Editing an antibody Fv against a mouse CUB domain

The starting design was an antibody Fv set against the loops of a CUB domain from mouse suppressor of tumorigenicity 14 protein homolog. All structures and binding outcomes here came from a predictive model, and none was measured.

Target sequence: CGGFLSDTQGTFSSPYYPGHYPPNINCTWNIKVPNNRNVKVRFKLFYLVDPNVPVGSCTKDYVEINGEKYCGERSQFVVSSNSSKITVHFHSDHSYTDTGFLAEY

Starting design: VH: QVQLVQSGAELKKPGSSVKVSCKASGYFIAERTLNWVKQAPGQGLEWIGRIKASLGDIHYNQDFKDKATLTVDKSTNTAYMELSSLRSEDTAVYYCARWFDYSFYDWGQGTLVTVSS VL: DIQMTQSPSTLSASVGDRVTITCKASENIKKYLSWYQQKPGKAPKLLIYGASTLKTGVPSRFSGSGSGTDFTLTISSLQPDDFATYYCGQMYSRPRTFGQGTKVEVK

Structure prediction before any mutation:
Amino acid sequence: CGGFLSDTQGTFSSPYYPGHYPPNINCTWNIKVPNNRNVKVRFKLFYLVDPNVPVGSCTKDYVEINGEKYCGERSQFVVSSNSSKITVHFHSDHSYTDTGFLAEY
Amino acid sequence: QVQLVQSGAELKKPGSSVKVSCKASGYFIAERTLNWVKQAPGQGLEWIGRIKASLGDIHYNQDFKDKATLTVDKSTNTAYMELSSLRSEDTAVYYCARWFDYSFYDWGQGTLVTVSS
Amino acid sequence: DIQMTQSPSTLSASVGDRVTITCKASENIKKYLSWYQQKPGKAPKLLIYGASTLKTGVPSRFSGSGSGTDFTLTISSLQPDDFATYYCGQMYSRPRTFGQGTKVEVK
């Protein structure tokens, strides 16, 4: 899972999407668009386990971009970069899993 | 489009039980977190608990742990809340609500349960 | 449990008025505050989540602000459809808890 994504736009997802992602996985996507552009990642569908201890701590399963962690059952959102590159990290712990995510850049 | 349709009003005697249904359309109810909320006549809102059936994740407000039982039937896409040992203070409208964006995003229309001798 | 205190309990207003309702949490709930509207005989309806984000389809005259412990719901120009009871609810910790409600009624 993961890889280099060098097209001007495209999609990527958690493993087995729309099935449940596996436990104990770490995936990394390195996205590079043309140098004169800033890259955006839009999470079209996003369902990760959130322990709610406290809400938003994302201590189990998460997507991490620029040091920020995202988890939970969320409506569509966008993460923007100041550059033509962005790295998306996805982590799941040993426990329960969910549908995961579908993203486009 | 998400919709939650609840079962009709119930008139019950003290000591009996009731099972309120909440049928979902537009999504698979077992795959998402569903909450239940009580509103006694003329009163505010009180959280009962939540269920995410795909994970076996059920959590109750302490005040309801001996009163309510939450279940889901995947085959009919329907959630249930059973209230046991009914008393007059259990008279209320009961709502199911879908958890989304850290909120009670979509609500059922409510089910009035009246407990009277 | 986190206690939520709304004020005022009842508010009399006219169409066109700017209406402000406040909600105070007994503990820091960050931005995890939602506002709900309820009309008699109807289910609550989500207006705002995350303290300030409007649910799709909610009129732009509704706005929310605040973080931490102090939150505000504002209706910039009250419409006939806005006479209702409004509840805040904290979605930060379990159990989820709600304010006692603010009834907005015709002056």

Residues are numbered sequentially along each chain, not by an antibody scheme. In CDR-H3, heavy-chain Phe100 and Asp101 lay along target Glu73, Arg74 and Ser75, while heavy-chain Tyr102 reached target Asp50, Val55 and Cys71. Heavy-chain Arg32 and Lys52 formed salt bridges with target Asp98, and the lysine also paired with target Glu73. Light-chain Tyr32 and Tyr92 rested against target Val55 and Pro54, respectively. This design served as the current lead until another outperformed it.

1. Heavy-chain Thr33 to Arg, heavy-chain Phe100 to Asn and light-chain Tyr32 to Met together performed about as well as the current lead in silico. In CDR-H1, Arg33 traded a hydrogen bond to target Glu73 for a salt bridge with target Asp50. Asn100 replaced broad packing with a hydrogen bond to target Ser75, and Met32 only grazed target Val55. Polar gains may have offset lost packing, and the edits were dropped.

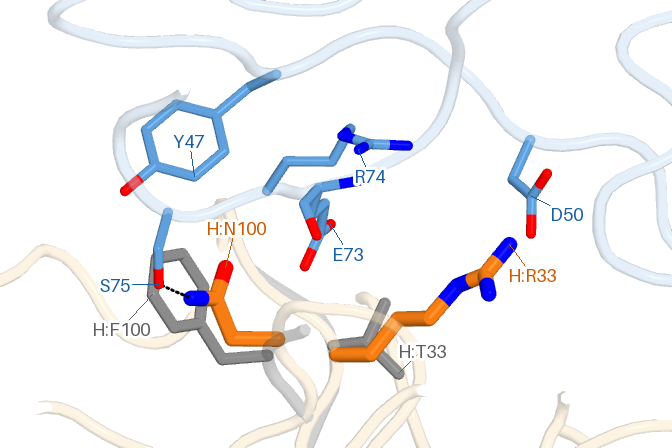
Heavy-chain Phe100 to Asn and Thr33 to Arg, with old side chains gray, new ones orange, and target residues, including Asp50, Glu73 and Ser75, blue. Dashes in these pictures mark polar contacts in a single prediction; the text goes by what most predictions agree on, which may be fewer bonds.

2. Heavy-chain Tyr102 to Leu left predicted binding about the same and was not kept. Leucine lost the hydrogen bonds to target Asp50 and the Cys71 backbone but stayed against Val55. Heavy-chain Trp99 picked up a bond to target Asp50, perhaps compensating for the missing hydroxyl.

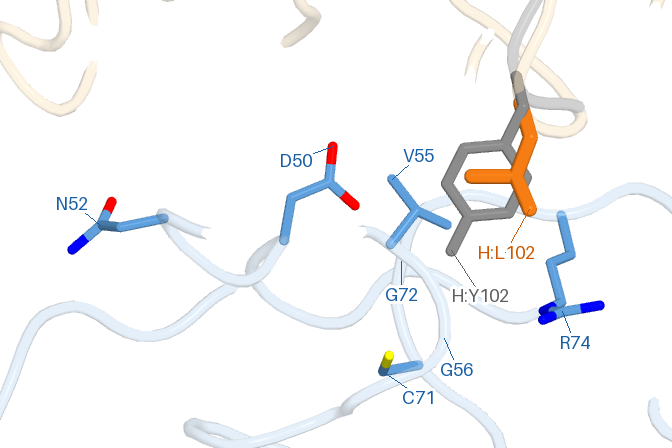
Heavy-chain Tyr102 to Leu, beside target Asp50, Val55 and Cys71.

3. Light-chain Tyr32 to Arg, in CDR-L1, underperformed in silico and was discarded. The ring had covered target Val55, and with arginine there the model could not place the antibody reliably. A charged group probably suited that nonpolar surface poorly.

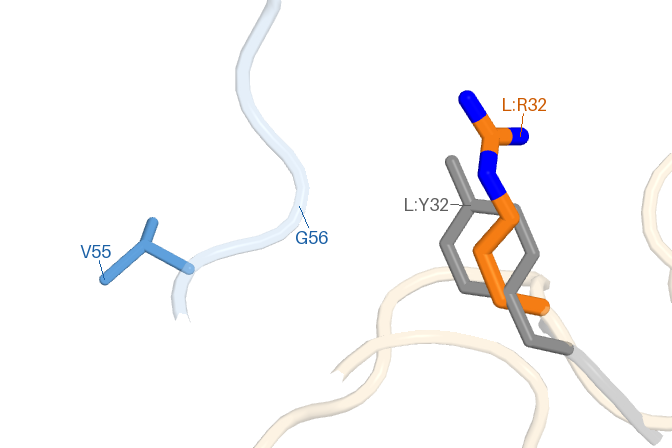
Light-chain Tyr32 to Arg, beside target Val55 and Gly56.

4. Light-chain Tyr32 to Gln was about as likely to bind as the current lead, by the model, and was not adopted. Glutamine preserved the contact with target Val55, suggesting that a neutral side chain could serve without being aromatic.

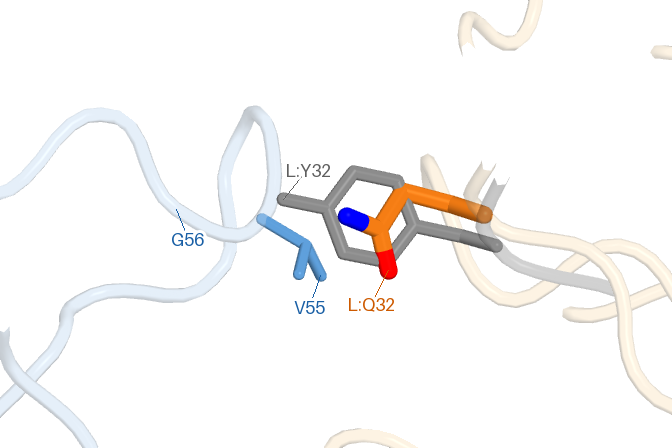
Light-chain Tyr32 to Gln, near target Val55 and Gly56.

5. Heavy-chain Arg32 to Ile and Arg50 to Asn made little difference in silico, so the current lead stood. In CDR-H1, Ile32 gave up the salt bridge to target Asp98 and the contact with Tyr47. In CDR-H2, Asn50 lost only a marginal contact with target Asn52. The contacts did not explain why losing the salt bridge cost so little.

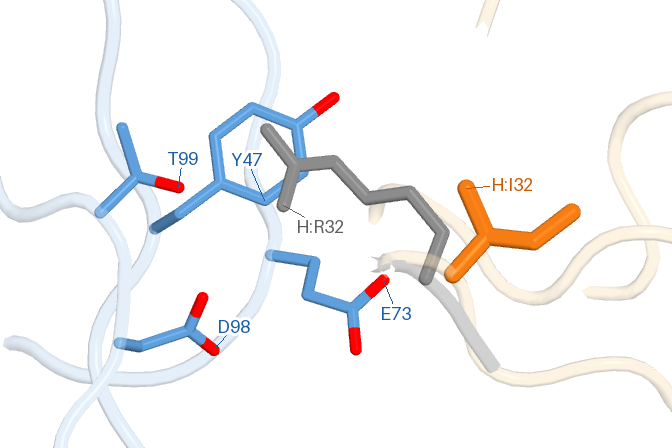
Heavy-chain Arg32 to Ile, with target Tyr47, Glu73 and Asp98.

6. Heavy-chain Asp101 to Phe with light-chain Arg94 to Met underperformed severely in silico and was rejected. No dependable binding geometry emerged. Asp101 had bonded backbone to backbone with target Glu73 and hydrogen-bonded to both the side chain and backbone of Ser75. Arg94, in CDR-L3, had only skimmed target Pro51 through Val53, making the aspartate the likelier source of the loss.

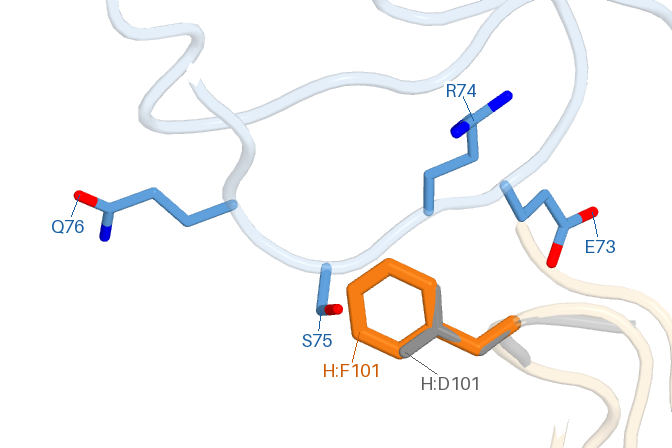
Heavy-chain Asp101 to Phe, overlaid on the earlier pose by target Glu73, Arg74 and Ser75.

7. Heavy-chain Arg32 to Asn, Asp101 to Val and Tyr102 to Gly made binding far less likely, by the model, and were dropped. The antibody's placement became uncertain. The edits removed side chains that had engaged target Asp98, Ser75 and Val55, respectively, and glycine may also have loosened CDR-H3. Their effects could not be separated.

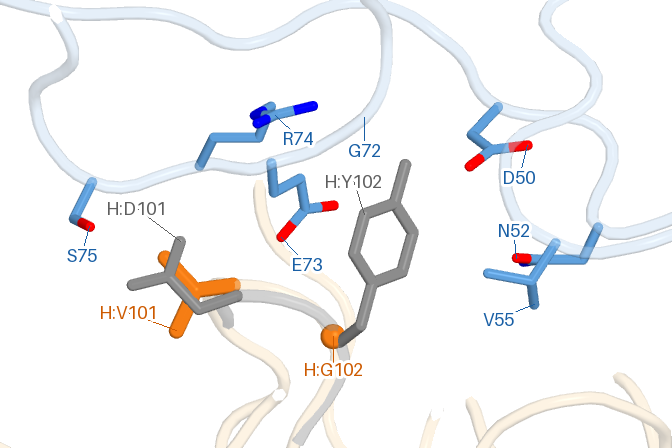
Heavy-chain Tyr102 to Gly and Asp101 to Val, overlaid on the earlier pose by target Asp50, Val55 and Ser75.

8. Heavy-chain Thr33 to Tyr, Leu55 to Pro and Tyr102 to Glu roughly matched the current lead in silico and did not replace it. Tyr33 lost the hydrogen bond to target Glu73, while Pro55, in CDR-H2, stayed against target Tyr96. Glu102 still met target Val55 and formed a salt bridge with Arg74, which may have made up for the lost hydrogen bonds.

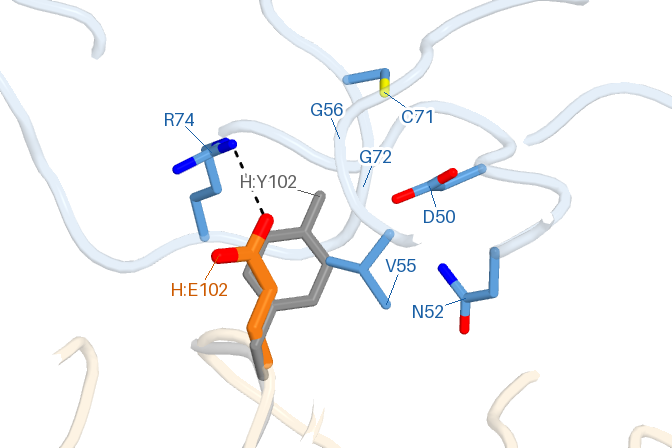
Heavy-chain Tyr102 to Glu, with target Asp50, Val55 and Arg74.

9. Heavy-chain Leu55 to Asn with light-chain Arg94 to Leu outperformed the current lead in silico, and both edits were carried forward. Asn55 kept the contact with target Tyr96. Leu94 settled against target Val53, which arginine had only brushed, and heavy-chain Arg32 and Arg50 gained packing with target Glu73 and Asn52. The nonpolar match of leucine and valine was a plausible cause, though neither edit was tested alone.

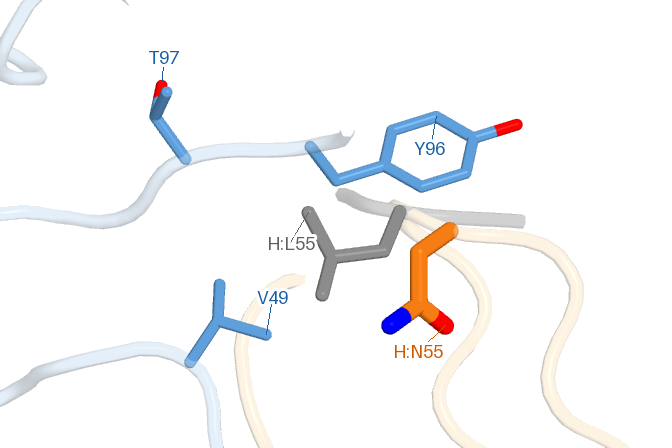
Heavy-chain Leu55 to Asn, near target Val49, Tyr96 and Thr97.

10. With heavy-chain Glu31 to Asn, heavy-chain Asp101 to Gln and light-chain Met91 to Leu, the model judged binding far less likely, and the current lead stayed. The variant had no reliable placement. Glu31 had hydrogen-bonded to target His20 while sitting near the like-charged Asp98, and Met91 had scarcely reached target Val55. Any relief of repulsion was probably outweighed by the longer, neutral Gln101 fitting poorly at target Ser75.

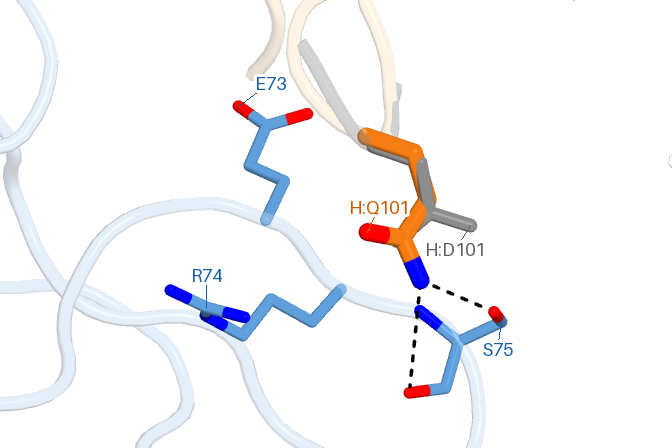
Heavy-chain Asp101 to Gln, beside target Glu73, Arg74 and Ser75.

11. Heavy-chain Tyr102 to Thr and light-chain Tyr32 to Met underperformed in silico and were set aside. Both tyrosines had pressed against target Val55, and neither replacement did. The hydrogen bond to the target Cys71 backbone also disappeared. Each position had tolerated substitution earlier, so uncovering the valine from both sides may have been the problem.

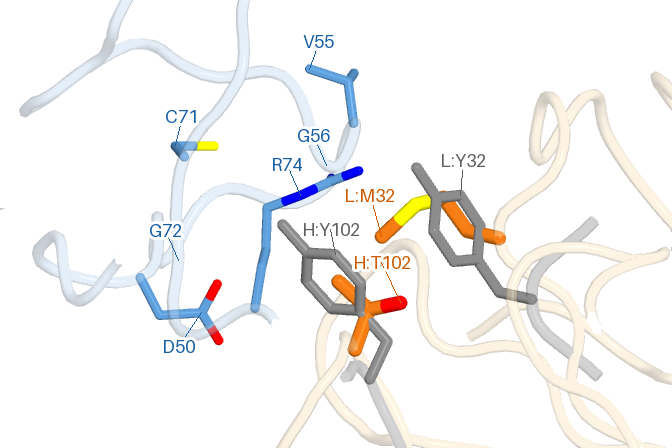
Heavy-chain Tyr102 to Thr and light-chain Tyr32 to Met, around target Val55 and Cys71.

12. Heavy-chain Arg32 to Glu, heavy-chain Tyr102 to Arg and light-chain Tyr32 to Asp fell far behind in silico and were rejected. The model found no trustworthy arrangement. Arg32 had formed salt bridges with target Glu73 and Asp98, which glutamate would be expected to repel. The other edits put charges where rings had covered target Val55.

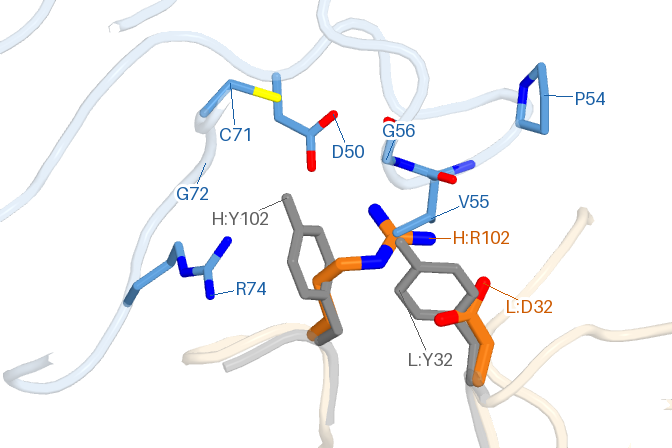
Heavy-chain Tyr102 to Arg and light-chain Tyr32 to Asp, overlaid on the earlier pose by target Asp50 and Val55.

13. Heavy-chain Thr33 to Arg and Asp101 to Leu left the design far less likely to bind, by the model, and were not kept. Its position on the target was unresolved. Thr33 had made only glancing contact with target Glu73, and arginine there had been tolerated in step 1. Suspicion therefore fell on Leu101, whose side chain could not hydrogen-bond to target Ser75.

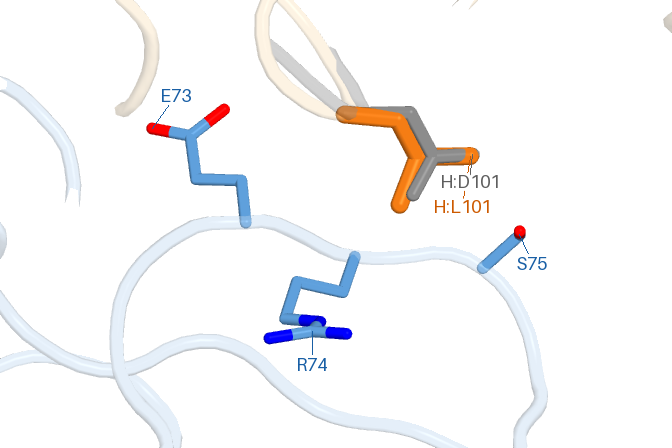
Heavy-chain Asp101 to Leu, overlaid on the earlier pose by target Glu73, Arg74 and Ser75.

14. Light-chain Leu94 to Tyr came out about level in silico, so leucine remained. Tyrosine lay against target Asn52 instead of Val53, while heavy-chain Arg50 lost its own contact with that asparagine. The exchange apparently brought no net gain.

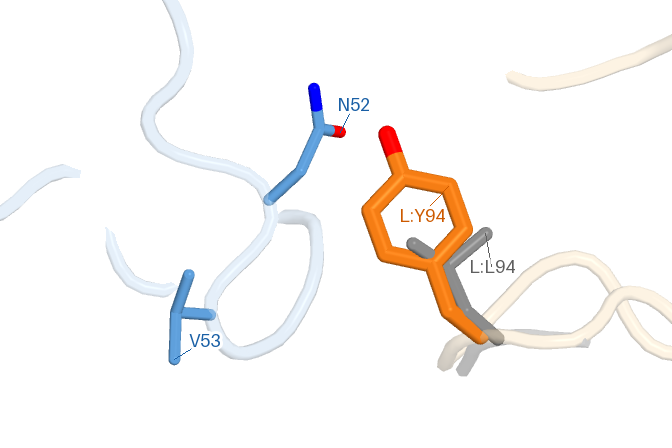
Light-chain Leu94 to Tyr, near target Asn52 and Val53.

15. Heavy-chain Phe100 to Leu outperformed the current lead by a wide margin in silico and was adopted. Leucine gave up target Tyr47 but stayed against Glu73, Arg74 and Ser75. Heavy-chain Thr33 gained hydrogen bonds to target Glu73, including through its backbone. The smaller, still nonpolar side chain may have let CDR-H1 seat better while preserving packing that asparagine had lost in step 1.

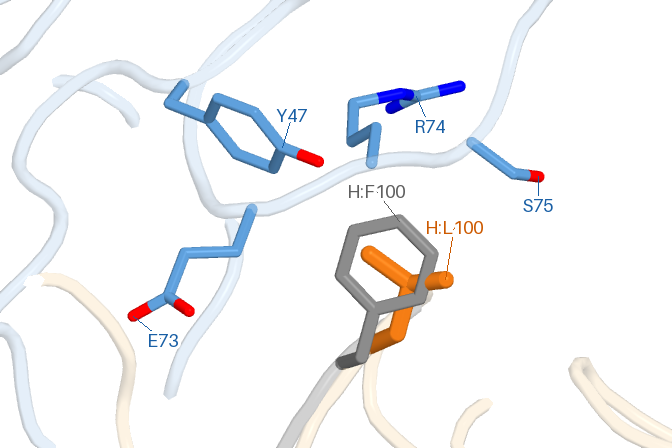
Heavy-chain Phe100 to Leu, with target Tyr47, Glu73, Arg74 and Ser75.

16. Heavy-chain Asn55 to Leu, light-chain Ile29 to Val and light-chain Ser93 to Asn made binding more likely, by the model, and all were kept. The restored Leu55 met target Val49 as well as Tyr96. In CDR-L3, Asn93 rested against target Pro54, whereas serine had only grazed Val53. Val29, like the isoleucine before it, made no lasting target contact. Heavy-chain Arg32 also gained a hydrogen bond to target Thr99. The added packing may have helped, but no single edit could be credited.

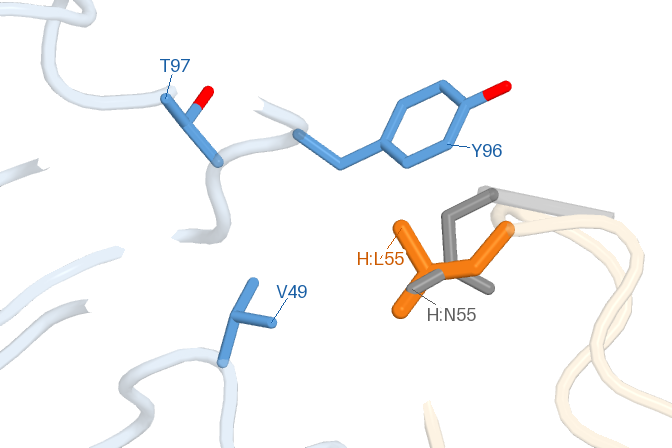
Heavy-chain Asn55 to Leu, beside target Val49, Tyr96 and Thr97.

The design from step 16 was the best overall, far outperforming the start in silico with a confidently predicted interface. Its net edits were heavy-chain Phe100 to Leu and light-chain Ile29 to Val, Ser93 to Asn and Arg94 to Leu.

Final design: VH: QVQLVQSGAELKKPGSSVKVSCKASGYFIAERTLNWVKQAPGQGLEWIGRIKASLGDIHYNQDFKDKATLTVDKSTNTAYMELSSLRSEDTAVYYCARWLDYSFYDWGQGTLVTVSS VL: DIQMTQSPSTLSASVGDRVTITCKASENVKKYLSWYQQKPGKAPKLLIYGASTLKTGVPSRFSGSGSGTDFTLTISSLQPDDFATYYCGQMYNLPRTFGQGTKVEVK

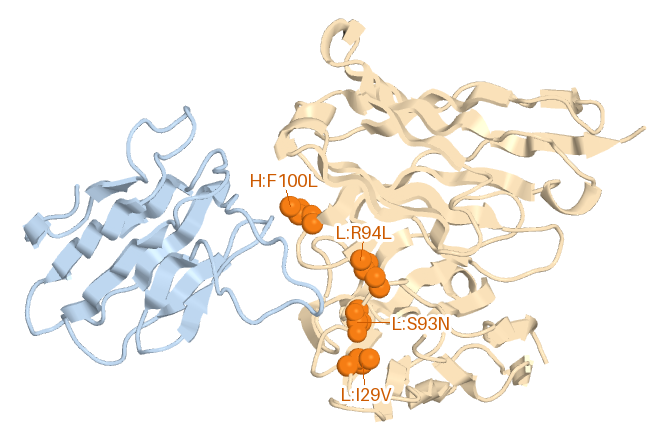
The final complex, with the target pale blue, the binder pale orange and side chains differing from the start as orange spheres.

The predictions favored a CDR-H3 fitted closely to target Glu73 through Ser75, with leucine at heavy-chain 100 for packing and aspartate at heavy-chain 101 for hydrogen bonding. They also favored keeping target Val55 covered, here by heavy-chain Tyr102 and light-chain Tyr32, although either ring could give way to a side chain that kept the contact. Around this core, the preferred design placed heavy-chain Leu55 against target Val49 and Tyr96, and light-chain Asn93 and Leu94 against target Pro54 and Val53. Basic heavy-chain Arg32 and Lys52, with the polar Thr33, complemented the acidic patch of target Glu73 and Asp98, though the arginine was replaceable by isoleucine.

The predictions argued most consistently against replacing heavy-chain Asp101: every variant lacking it fell far behind, although each carried other edits. They also disfavored a charge at light-chain 32, removing both contacts that covered target Val55 and, less certainly, an acidic side chain at heavy-chain 32.